The target is the ribosomal processing cysteine protease Prp from Erysipelotrichia: MIKVTCEVKNSQIASLEIKGHAQSAEPGQDLVCSAVSAVTFGGLNALRNTQQNLNVEVQEGYVLITRSGEVESADEVVLTTILTQLETIARDYPKYVKILQKGKLKQ

The starting binder is a 113-residue nanobody: EVQLVESGGGVVQPGGSLRLSCVASRITFSQAYMAWYRQTPGNQRDWLATILRGGNAFYADSVKGRFTVSRDNAKNTVYLQMNSLRPEDTALYYCRDLQGRYWGQGTLVTVSS

Predicted starting complex, target first:
Amino acid sequence: MIKVTCEVKNSQIASLEIKGHAQSAEPGQDLVCSAVSAVTFGGLNALRNTQQNLNVEVQEGYVLITRSGEVESADEVVLTTILTQLETIARDYPKYVKILQKGKLKQ
Amino acid sequence: EVQLVESGGGVVQPGGSLRLSCVASRITFSQAYMAWYRQTPGNQRDWLATILRGGNAFYADSVKGRFTVSRDNAKNTVYLQMNSLRPEDTALYYCRDLQGRYWGQGTLVTVSS
């Protein structure tokens, strides 16, 4: 089970936590883990973080992104894109991915 | 089988610098997400830094600004440049392929006056 926890403050992502056991060899789980990995690490690789107001922890089976201040618009788009793609995976594979969101993003 | 070999550890005075190396074999290194950890006796391994295949790097708060991770894909090597070393940086340092299950043997760093 991959668990995604997103905290939203002032209509902006304040934190995004992605954790779970990605090491199972079950066929369906391998596909979903690969998709989550691609979305997560692709997004991390796209972050510019020029103002250094994103703190990112990256460990085996664990990613935590936290905001400490204003974030440039390109990185706001990256963060919301990560979340949207994870939501798409969770809708199609609810057995393997769960998302908890606290707070609401503007449309 | 995957092998990760750390080197470059040693004894250094506070304020000093060391550069650790980790050579990986039998992995597609250019596609690997590589990380550094350290461990003191009786404690779990602490995450220090991760470098993604595209070169973006992320650091634990305790080492941000003092440590720099880098990679050389032609040599299948990840580096940890450690500056402004403190006695609390004394530990056994490990590298890891985050997508694999293997640890290296570690390289010992001792910071003492």
């Amino acid at each position: 089970m991959i668990k995604v926890t997103c905290e939203v403050k002032n209509s902006q992502i304040a934190s995004l936590e992605i954790k779970g056991h990605a090491q199972s060899a079950e066929p369906g789980q391998d596909l979903v883990c690969s998709a989550v990995s691609a979305v997560t690490f692709g997004g991390l690789n796209a972050l510019r973080n020029t103002q250094q107001n994103l703190n990112v922890e990256v460990q085996e089976g664990y990613v935590l992104i936290t905001r400490s201040g204003e974030v440039e618009s390109a990185d706001e788009v990256v963060l919301t894109t990560i979340l949207t793609q994870l939501e798409t995976i969770a809708r199609d594979y609810p057995k393997y991915v769960k998302i908890l969101q606290k707070g609401k993003l503007k449309q | 089988e995957v092998q990760l070999v750390e080197s470059g550890g040693g004894v250094v005075q506070p304020g000093g610098s060391l550069r650790l190396s980790c050579v990986a074999s039998r992995i597609t290194f250019s596609q690997a997400y590589m990380a550094w950890y350290r461990q003191t006796p009786g404690n779990q391994r602490d995450w220090l830094a991760t470098i993604l295949r595209g070169g973006n790097a992320f650091y634990a708060d305790s080492v941000k600004g003092r440590f720099t991770v880098s990679r050389d894909n032609a040599k299948n090597t990840v580096y940890l440049q450690m500056n402004s070393l403190r006695p609390e940086d004394t530990a056994l340092y490990y590298c890891r392929d985050l997508q694999g299950r293997y640890w290296g043997q570690g390289t010992l760093v001792t910071v003492s006056s």

The site combines a target helix carrying Phe41, Leu44 and Asn45, the loop after it, and a strand from Leu54 to Gln59, followed by Glu60. The binder meets the helix with Tyr33 of CDR1 and Leu52 and Asn56 of CDR2. Its Phe58 spans helix and strand, while its Trp47, Thr50, Arg96 and Leu98 engage the strand and Glu60. Numbering is sequential along each chain, with no antibody scheme. All structures and binding effects here are computed predictions, not experimental findings.

## Variant 1: valine at 58

The starting design is the current lead, and the first substitution is valine in place of Phe58, whose ring rests against target Leu44, Val56 and Val58. Predicted affinity is severely compromised. No reliable binding pose emerges, so I infer that valine is too short to cover this hydrophobic patch.

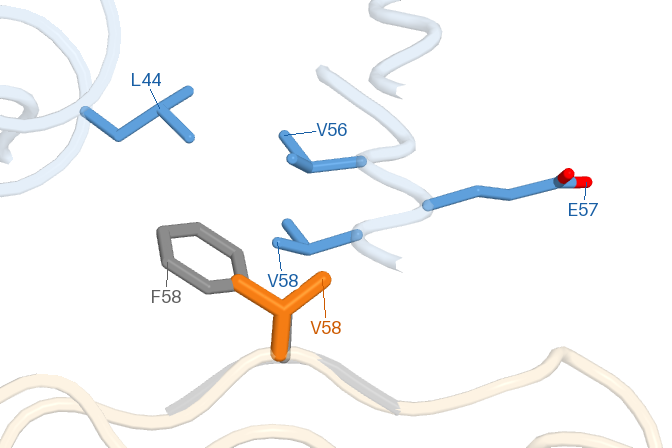
Valine (orange) in place of Phe58 (gray), overlaid on the earlier pose, with target Leu44, Val56, Glu57 and Val58 in blue. Only one of the repeated predictions is pictured each time, with dashes for its possible hydrogen bonds; the text goes by what most predictions agree on, which may be fewer bonds.

## Variant 2: isoleucine at 58

Isoleucine in place of Phe58 offers the same three target residues a somewhat longer branched chain. This variant is predicted to bind far more weakly than the current lead. Again the binder cannot be placed with confidence, suggesting that hydrophobicity alone does not replace the ring's shape.

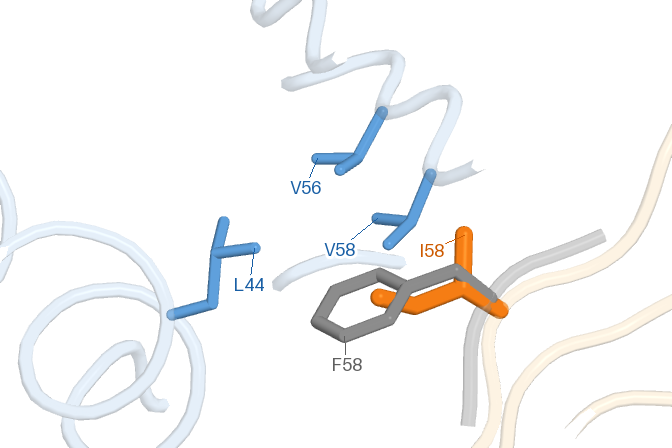
Isoleucine in place of Phe58, with target Leu44, Val56 and Val58.

## Variant 3: proline at 100

Proline goes in place of Gly100, a CDR3 residue that only grazes target Glu60. Our model suggests that this hinders recognition. The proline makes no lasting contact, the binder shifts, and its Trp47 and Thr50 lose their hydrogen bonds to the target Val58 backbone, although binder Tyr37 gains one. Proline's restricted backbone may reshape the loop.

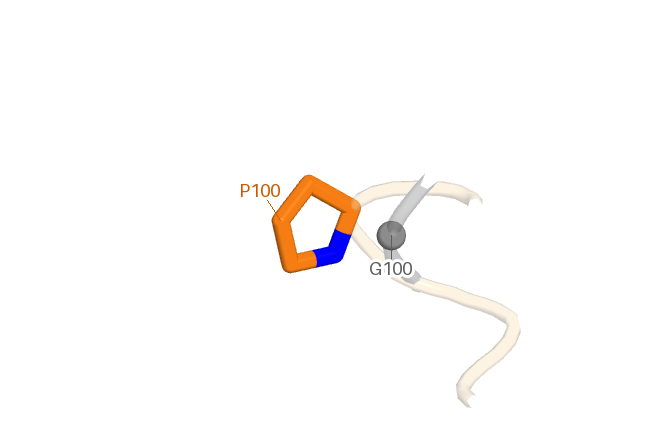
Proline in place of Gly100, with the old binder overlaid on the new pose and no target residue near enough to draw.

## Variant 4: glutamine at 52

Glutamine in place of Leu52 changes a side chain lying against Phe41, Leu44 and Asn45 of the target helix. Expected affinity falls sharply, and no convincing pose remains. A polar amide is probably costly to bury against the two nonpolar residues.

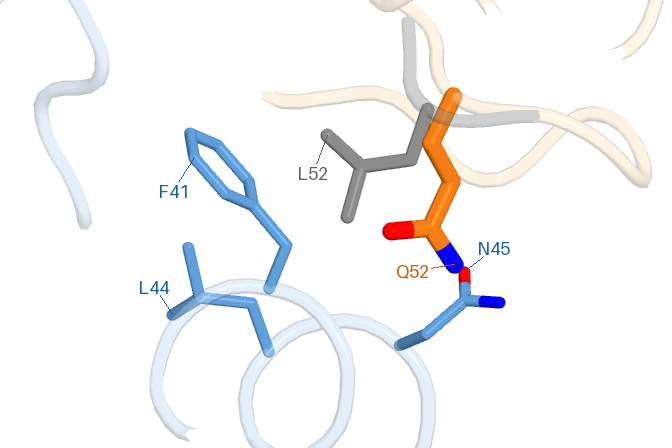
Glutamine in place of Leu52, overlaid on the earlier pose, with target Phe41, Leu44 and Asn45.

## Variant 5: lysine at 52

Lysine in place of Leu52 brings a long, charged chain to the same stretch of helix. Binding is expected to be much weaker than the current lead's. The pose is again uncertain, and both results suggest that this spot needs a nonpolar side chain.

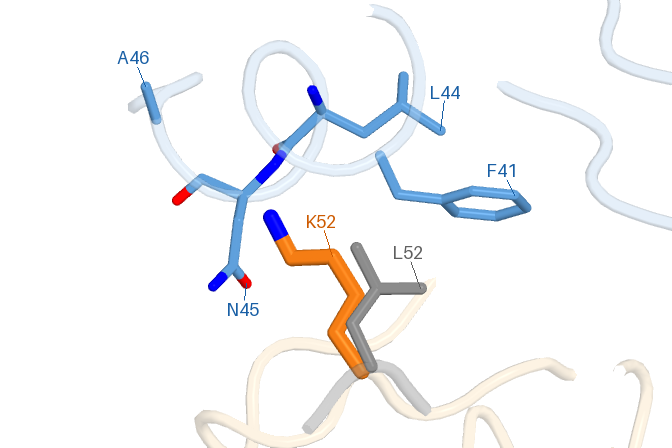
Lysine in place of Leu52, overlaid on the earlier pose, with target Phe41, Leu44, Asn45 and Ala46.

## Variant 6: phenylalanine at 98

Phenylalanine goes in place of Leu98, which contacts target Gln59 and Glu60 from CDR3. The model suggests enhanced recognition, and this becomes the current lead. The ring keeps both contacts and also reaches target Phe41 and Val58, plausibly covering more nonpolar surface in this pose.

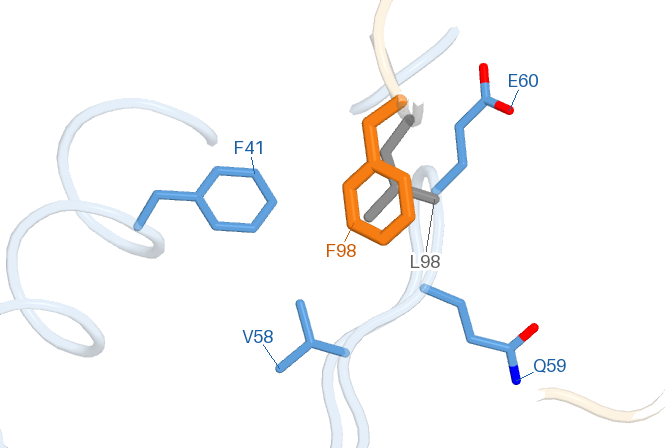
Phenylalanine in place of Leu98, with target Phe41, Val58, Gln59 and Glu60.

## Variant 7: serine at 50

Next is serine in place of Thr50, which sits against target Val58 and hydrogen bonds to its backbone. Predicted affinity is compromised. Serine keeps both interactions, so the contacts do not explain the loss. Threonine's methyl group may fill space or steady the hydroxyl.

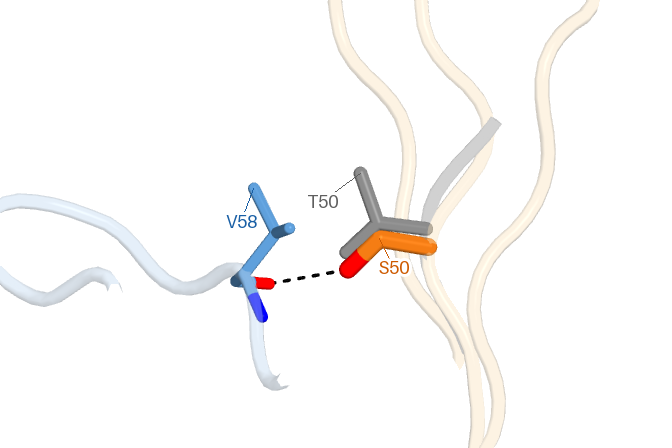
Serine in place of Thr50, with target Val58.

## Variant 8: methionine at 58, threonine at 59

This variant has methionine in place of Phe58 and threonine in place of Tyr59. In the current lead, the phenylalanine touches target Leu44, Thr50, Val56 and Val58, and the tyrosine touches target Gln51. The variant is expected to bind far more weakly. In a shifted pose, methionine meets target Glu57 and Val58, and threonine has no stable partner. Losing the Phe58 ring is a likely contributor, but the two effects cannot be separated.

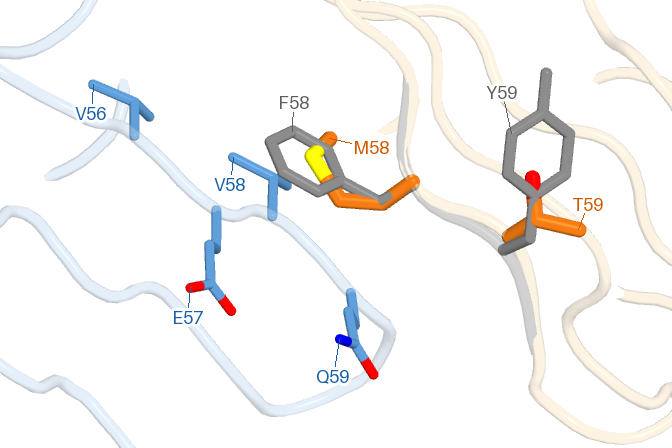
Methionine and threonine in place of Phe58 and Tyr59, with the old binder overlaid on the new pose beside target Val56 to Gln59.

## Variant 9: serine at 54, leucine at 98

Serine in place of Gly54 comes with leucine in place of Phe98. The glycine backbone hydrogen bonds to target Asn45, and the ring covers target Phe41, Val58, Gln59 and Glu60. Our model suggests that recognition suffers greatly. Serine still bonds to Asn45, while leucine retains only Phe41 and Val58. Undoing the earlier gain probably matters, and serine may also strain a turn suited to glycine.

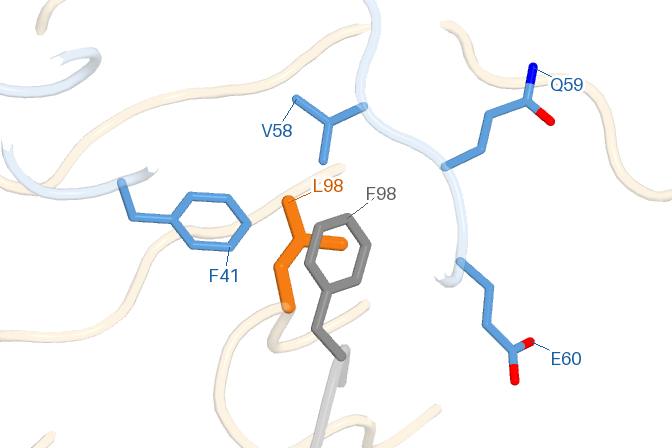
Leucine in place of Phe98, with target Phe41, Val58, Gln59 and Glu60.

## Variant 10: serine at 100

Serine in place of Gly100 revisits the residue that brushes target Glu60. Predicted affinity is essentially unaltered, and glycine stays. Serine finds no steady partner. Since glycine is evidently replaceable, proline's penalty more likely reflects its particular backbone constraints.

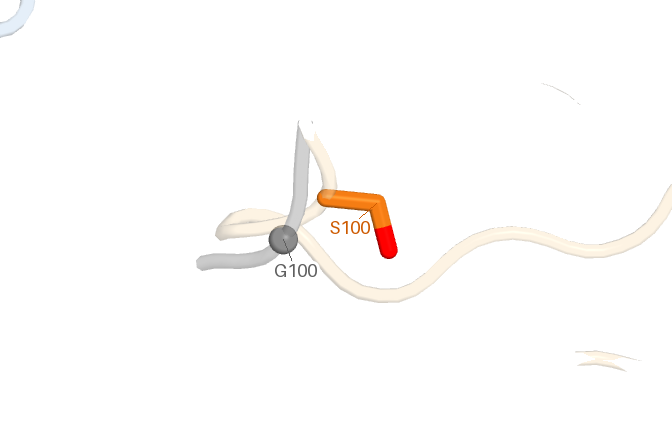
Serine in place of Gly100, with no target residue near enough to draw.

## Variant 11: valine at 33, alanine at 98

Valine in place of Tyr33 and alanine in place of Phe98 remove two rings that touch target Phe41, the second also reaching Val58, Gln59 and Glu60. This variant is predicted to bind more strongly, and it becomes the current lead.

Both smaller residues still touch target Phe41, and alanine keeps target Val58. The binder repositions: its Tyr37 takes over from Trp47 and Thr50 in hydrogen bonding to the Val58 backbone, its Trp47 reaches target Val56, and its Gln31 backbone bonds to target Asn45. Less bulk may permit a better fit than the pose in which Phe98 helped, but neither substitution can be credited alone.

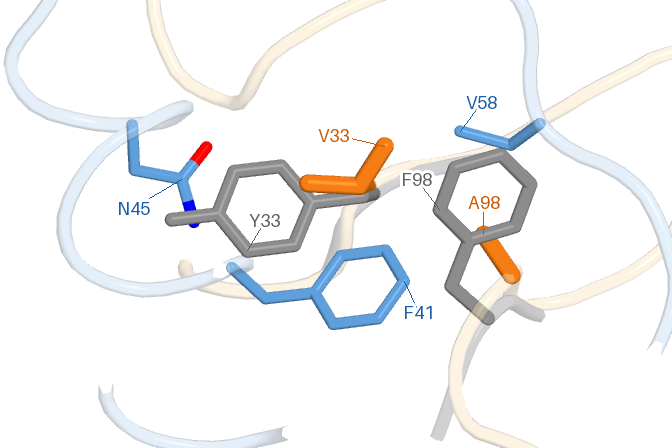
Valine and alanine in place of Tyr33 and Phe98, with the old binder overlaid on the new pose beside target Phe41, Asn45 and Val58.

## Variant 12: threonine at 56

Threonine goes in place of Asn56, which now hydrogen bonds to the backbone of target Leu47 and Arg48. The model points to better recognition, making this the current lead. Threonine only skims target Leu47, Arg48 and Asn49, so the contacts do not account for the gain. Perhaps a compact residue sits more easily beside this loop.

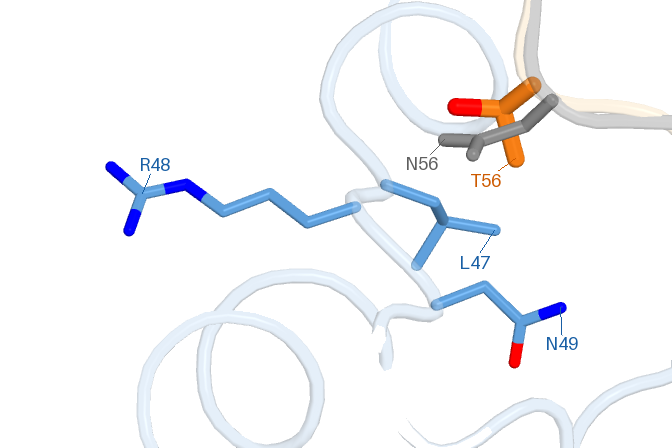
Threonine in place of Asn56, with target Leu47, Arg48 and Asn49.

## Variant 13: isoleucine at 59

Isoleucine in place of Tyr59 alters a residue in marginal contact with target Asn55. Computed affinity is about the same, so tyrosine stays. Isoleucine's contact is equally faint, suggesting that this side chain contributes little here.

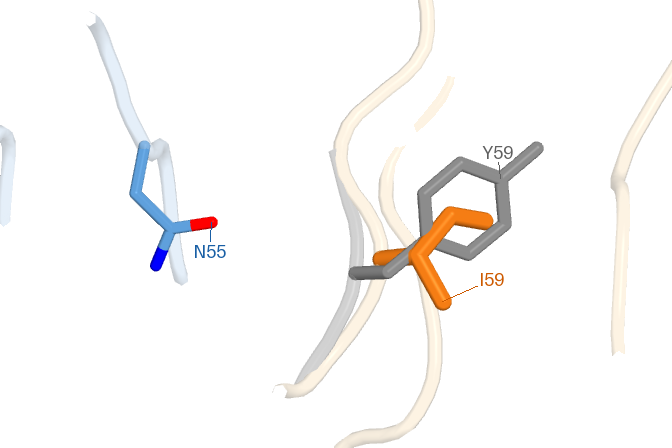
Isoleucine in place of Tyr59, with target Asn55.

## Variant 14: proline at 57

Proline goes in place of Ala57, a CDR2 residue without a consistent target contact. Binding is expected to be on par with the current lead, which is retained. Proline also stays clear of the target, and the backbone here apparently accommodates it.

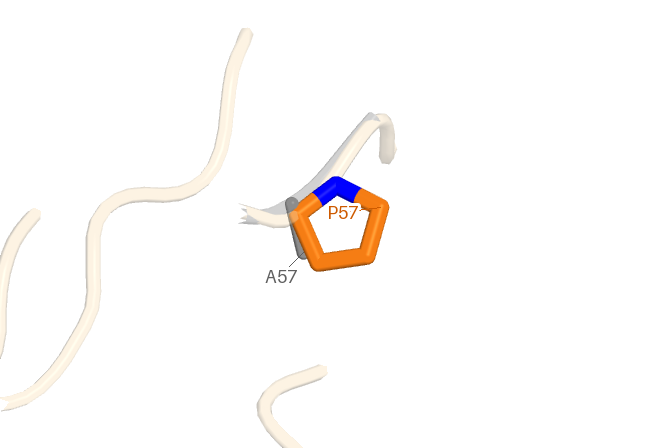
Proline in place of Ala57, with no target residue near enough to draw.

## Variant 15: serine at 31

Serine goes in place of Gln31, whose backbone hydrogen bonds to target Asn45. Our model suggests no real effect on recognition, and glutamine stays. The bond survives, as one would expect for an interaction made by the main chain.

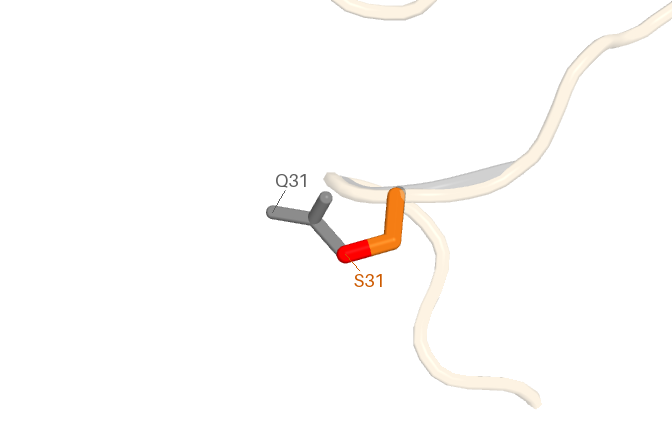
Serine in place of Gln31, with no target residue drawn.

## Variant 16: isoleucine at 101

Isoleucine goes in place of Arg101, which hydrogen bonds to the backbone of target Ala22. Predicted affinity is effectively unchanged, and arginine is kept. Isoleucine has no steady contact, but binder Trp47 gains target Gln59 and binder Gln99 bonds to target Ser37. The lost bond may be minor, or these gains may offset it.

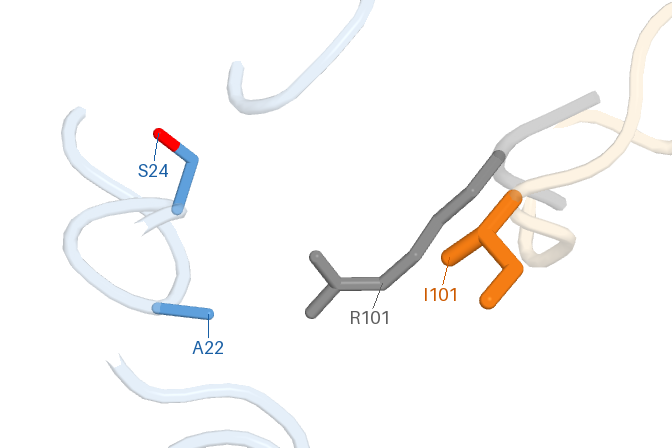
Isoleucine in place of Arg101, with target Ala22 and Ser24.

## Variant 17: tryptophan at 58

Tryptophan in place of Phe58 enlarges a ring that now lies against target Asn49, Leu54, Asn55 and Val56. The variant is expected to bind far more weakly than the current lead. Tryptophan keeps those partners and adds a hydrogen bond to the Leu54 backbone, so the contacts leave the loss unexplained. The larger ring may fit only with strain.

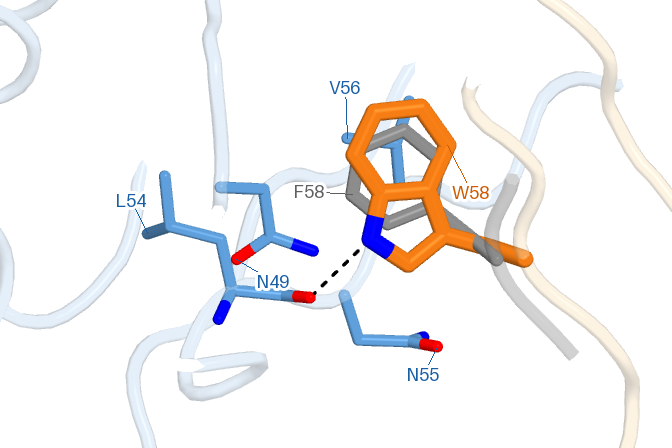
Tryptophan in place of Phe58, with target Asn49, Leu54, Asn55 and Val56.

## Variant 18: leucine at 56

Leucine goes in place of Thr56, which lightly touches target Leu47, Arg48 and Asn49. The model suggests that this hinders recognition. Leucine presses more fully against all three, but binder Phe58 loses its contact with target Asn49. The added bulk may disturb that more important neighbor.

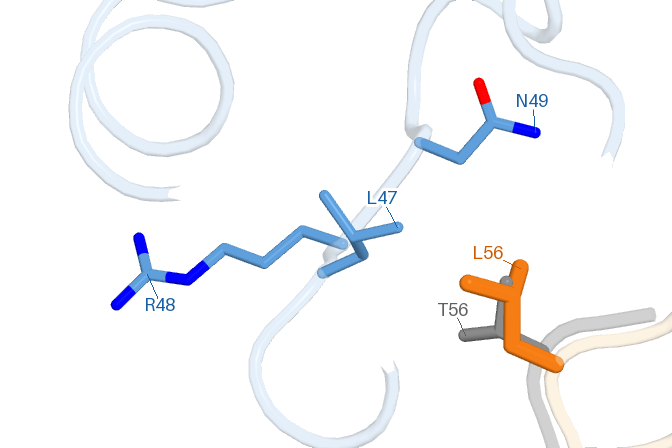
Leucine in place of Thr56, with target Leu47, Arg48 and Asn49.

## Variant 19: glutamine at 33

Glutamine in place of Val33 changes a partner of target Phe41. Predicted affinity is heavily compromised. Glutamine still touches that ring, but binder Gln31 and Arg53 lose their backbone hydrogen bonds to target Asn45. A longer, polar side chain may hold these loops away from the helix.

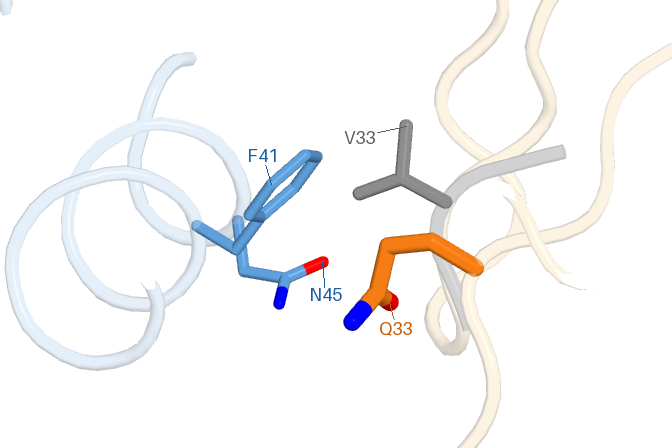
Glutamine in place of Val33, with target Phe41 and Asn45.

## What this target wants

The best design overall is variant 12, with valine in place of Tyr33, threonine in place of Asn56 and alanine in place of Leu98: EVQLVESGGGVVQPGGSLRLSCVASRITFSQAVMAWYRQTPGNQRDWLATILRGGTAFYADSVKGRFTVSRDNAKNTVYLQMNSLRPEDTALYYCRDAQGRYWGQGTLVTVSS

It is predicted to bind far better than the starting design, and its interface is modelled with confidence.

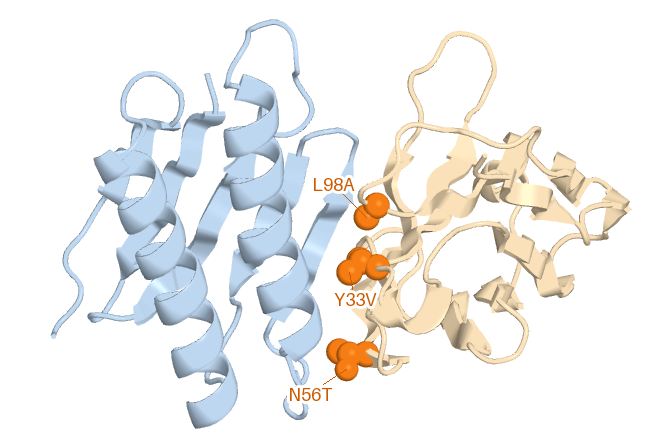
The final complex, with the target pale blue, the binder pale orange and side chains that differ from the start as orange spheres.

The predictions favor well-fitted nonpolar side chains across the target's helix and strand. Keep binder Phe58 against the strand, since smaller branched residues and the larger tryptophan all fare much worse. Keep binder Leu52 against target Leu44, avoiding amides and charges, and prefer threonine to serine at binder position 50. Around target Phe41, the favored combination is the binder's small, nonpolar Val33 and Ala98, which are supported as a pair. Beside the target loop, compact threonine at binder position 56 is preferred to asparagine or leucine.

Hydrogen bonds frame this core: binder Tyr37 and Thr50 reach the target strand's backbone, and the backbones of binder Gln31 and Arg53 hold target Asn45. Binder positions 31, 57, 59 and 101 tolerate the single substitutions tried, without predicted benefit. Avoid proline at binder position 100 and glutamine at 33, and be wary of adding bulk at 56 or 58, where extra contacts come with weaker predicted binding.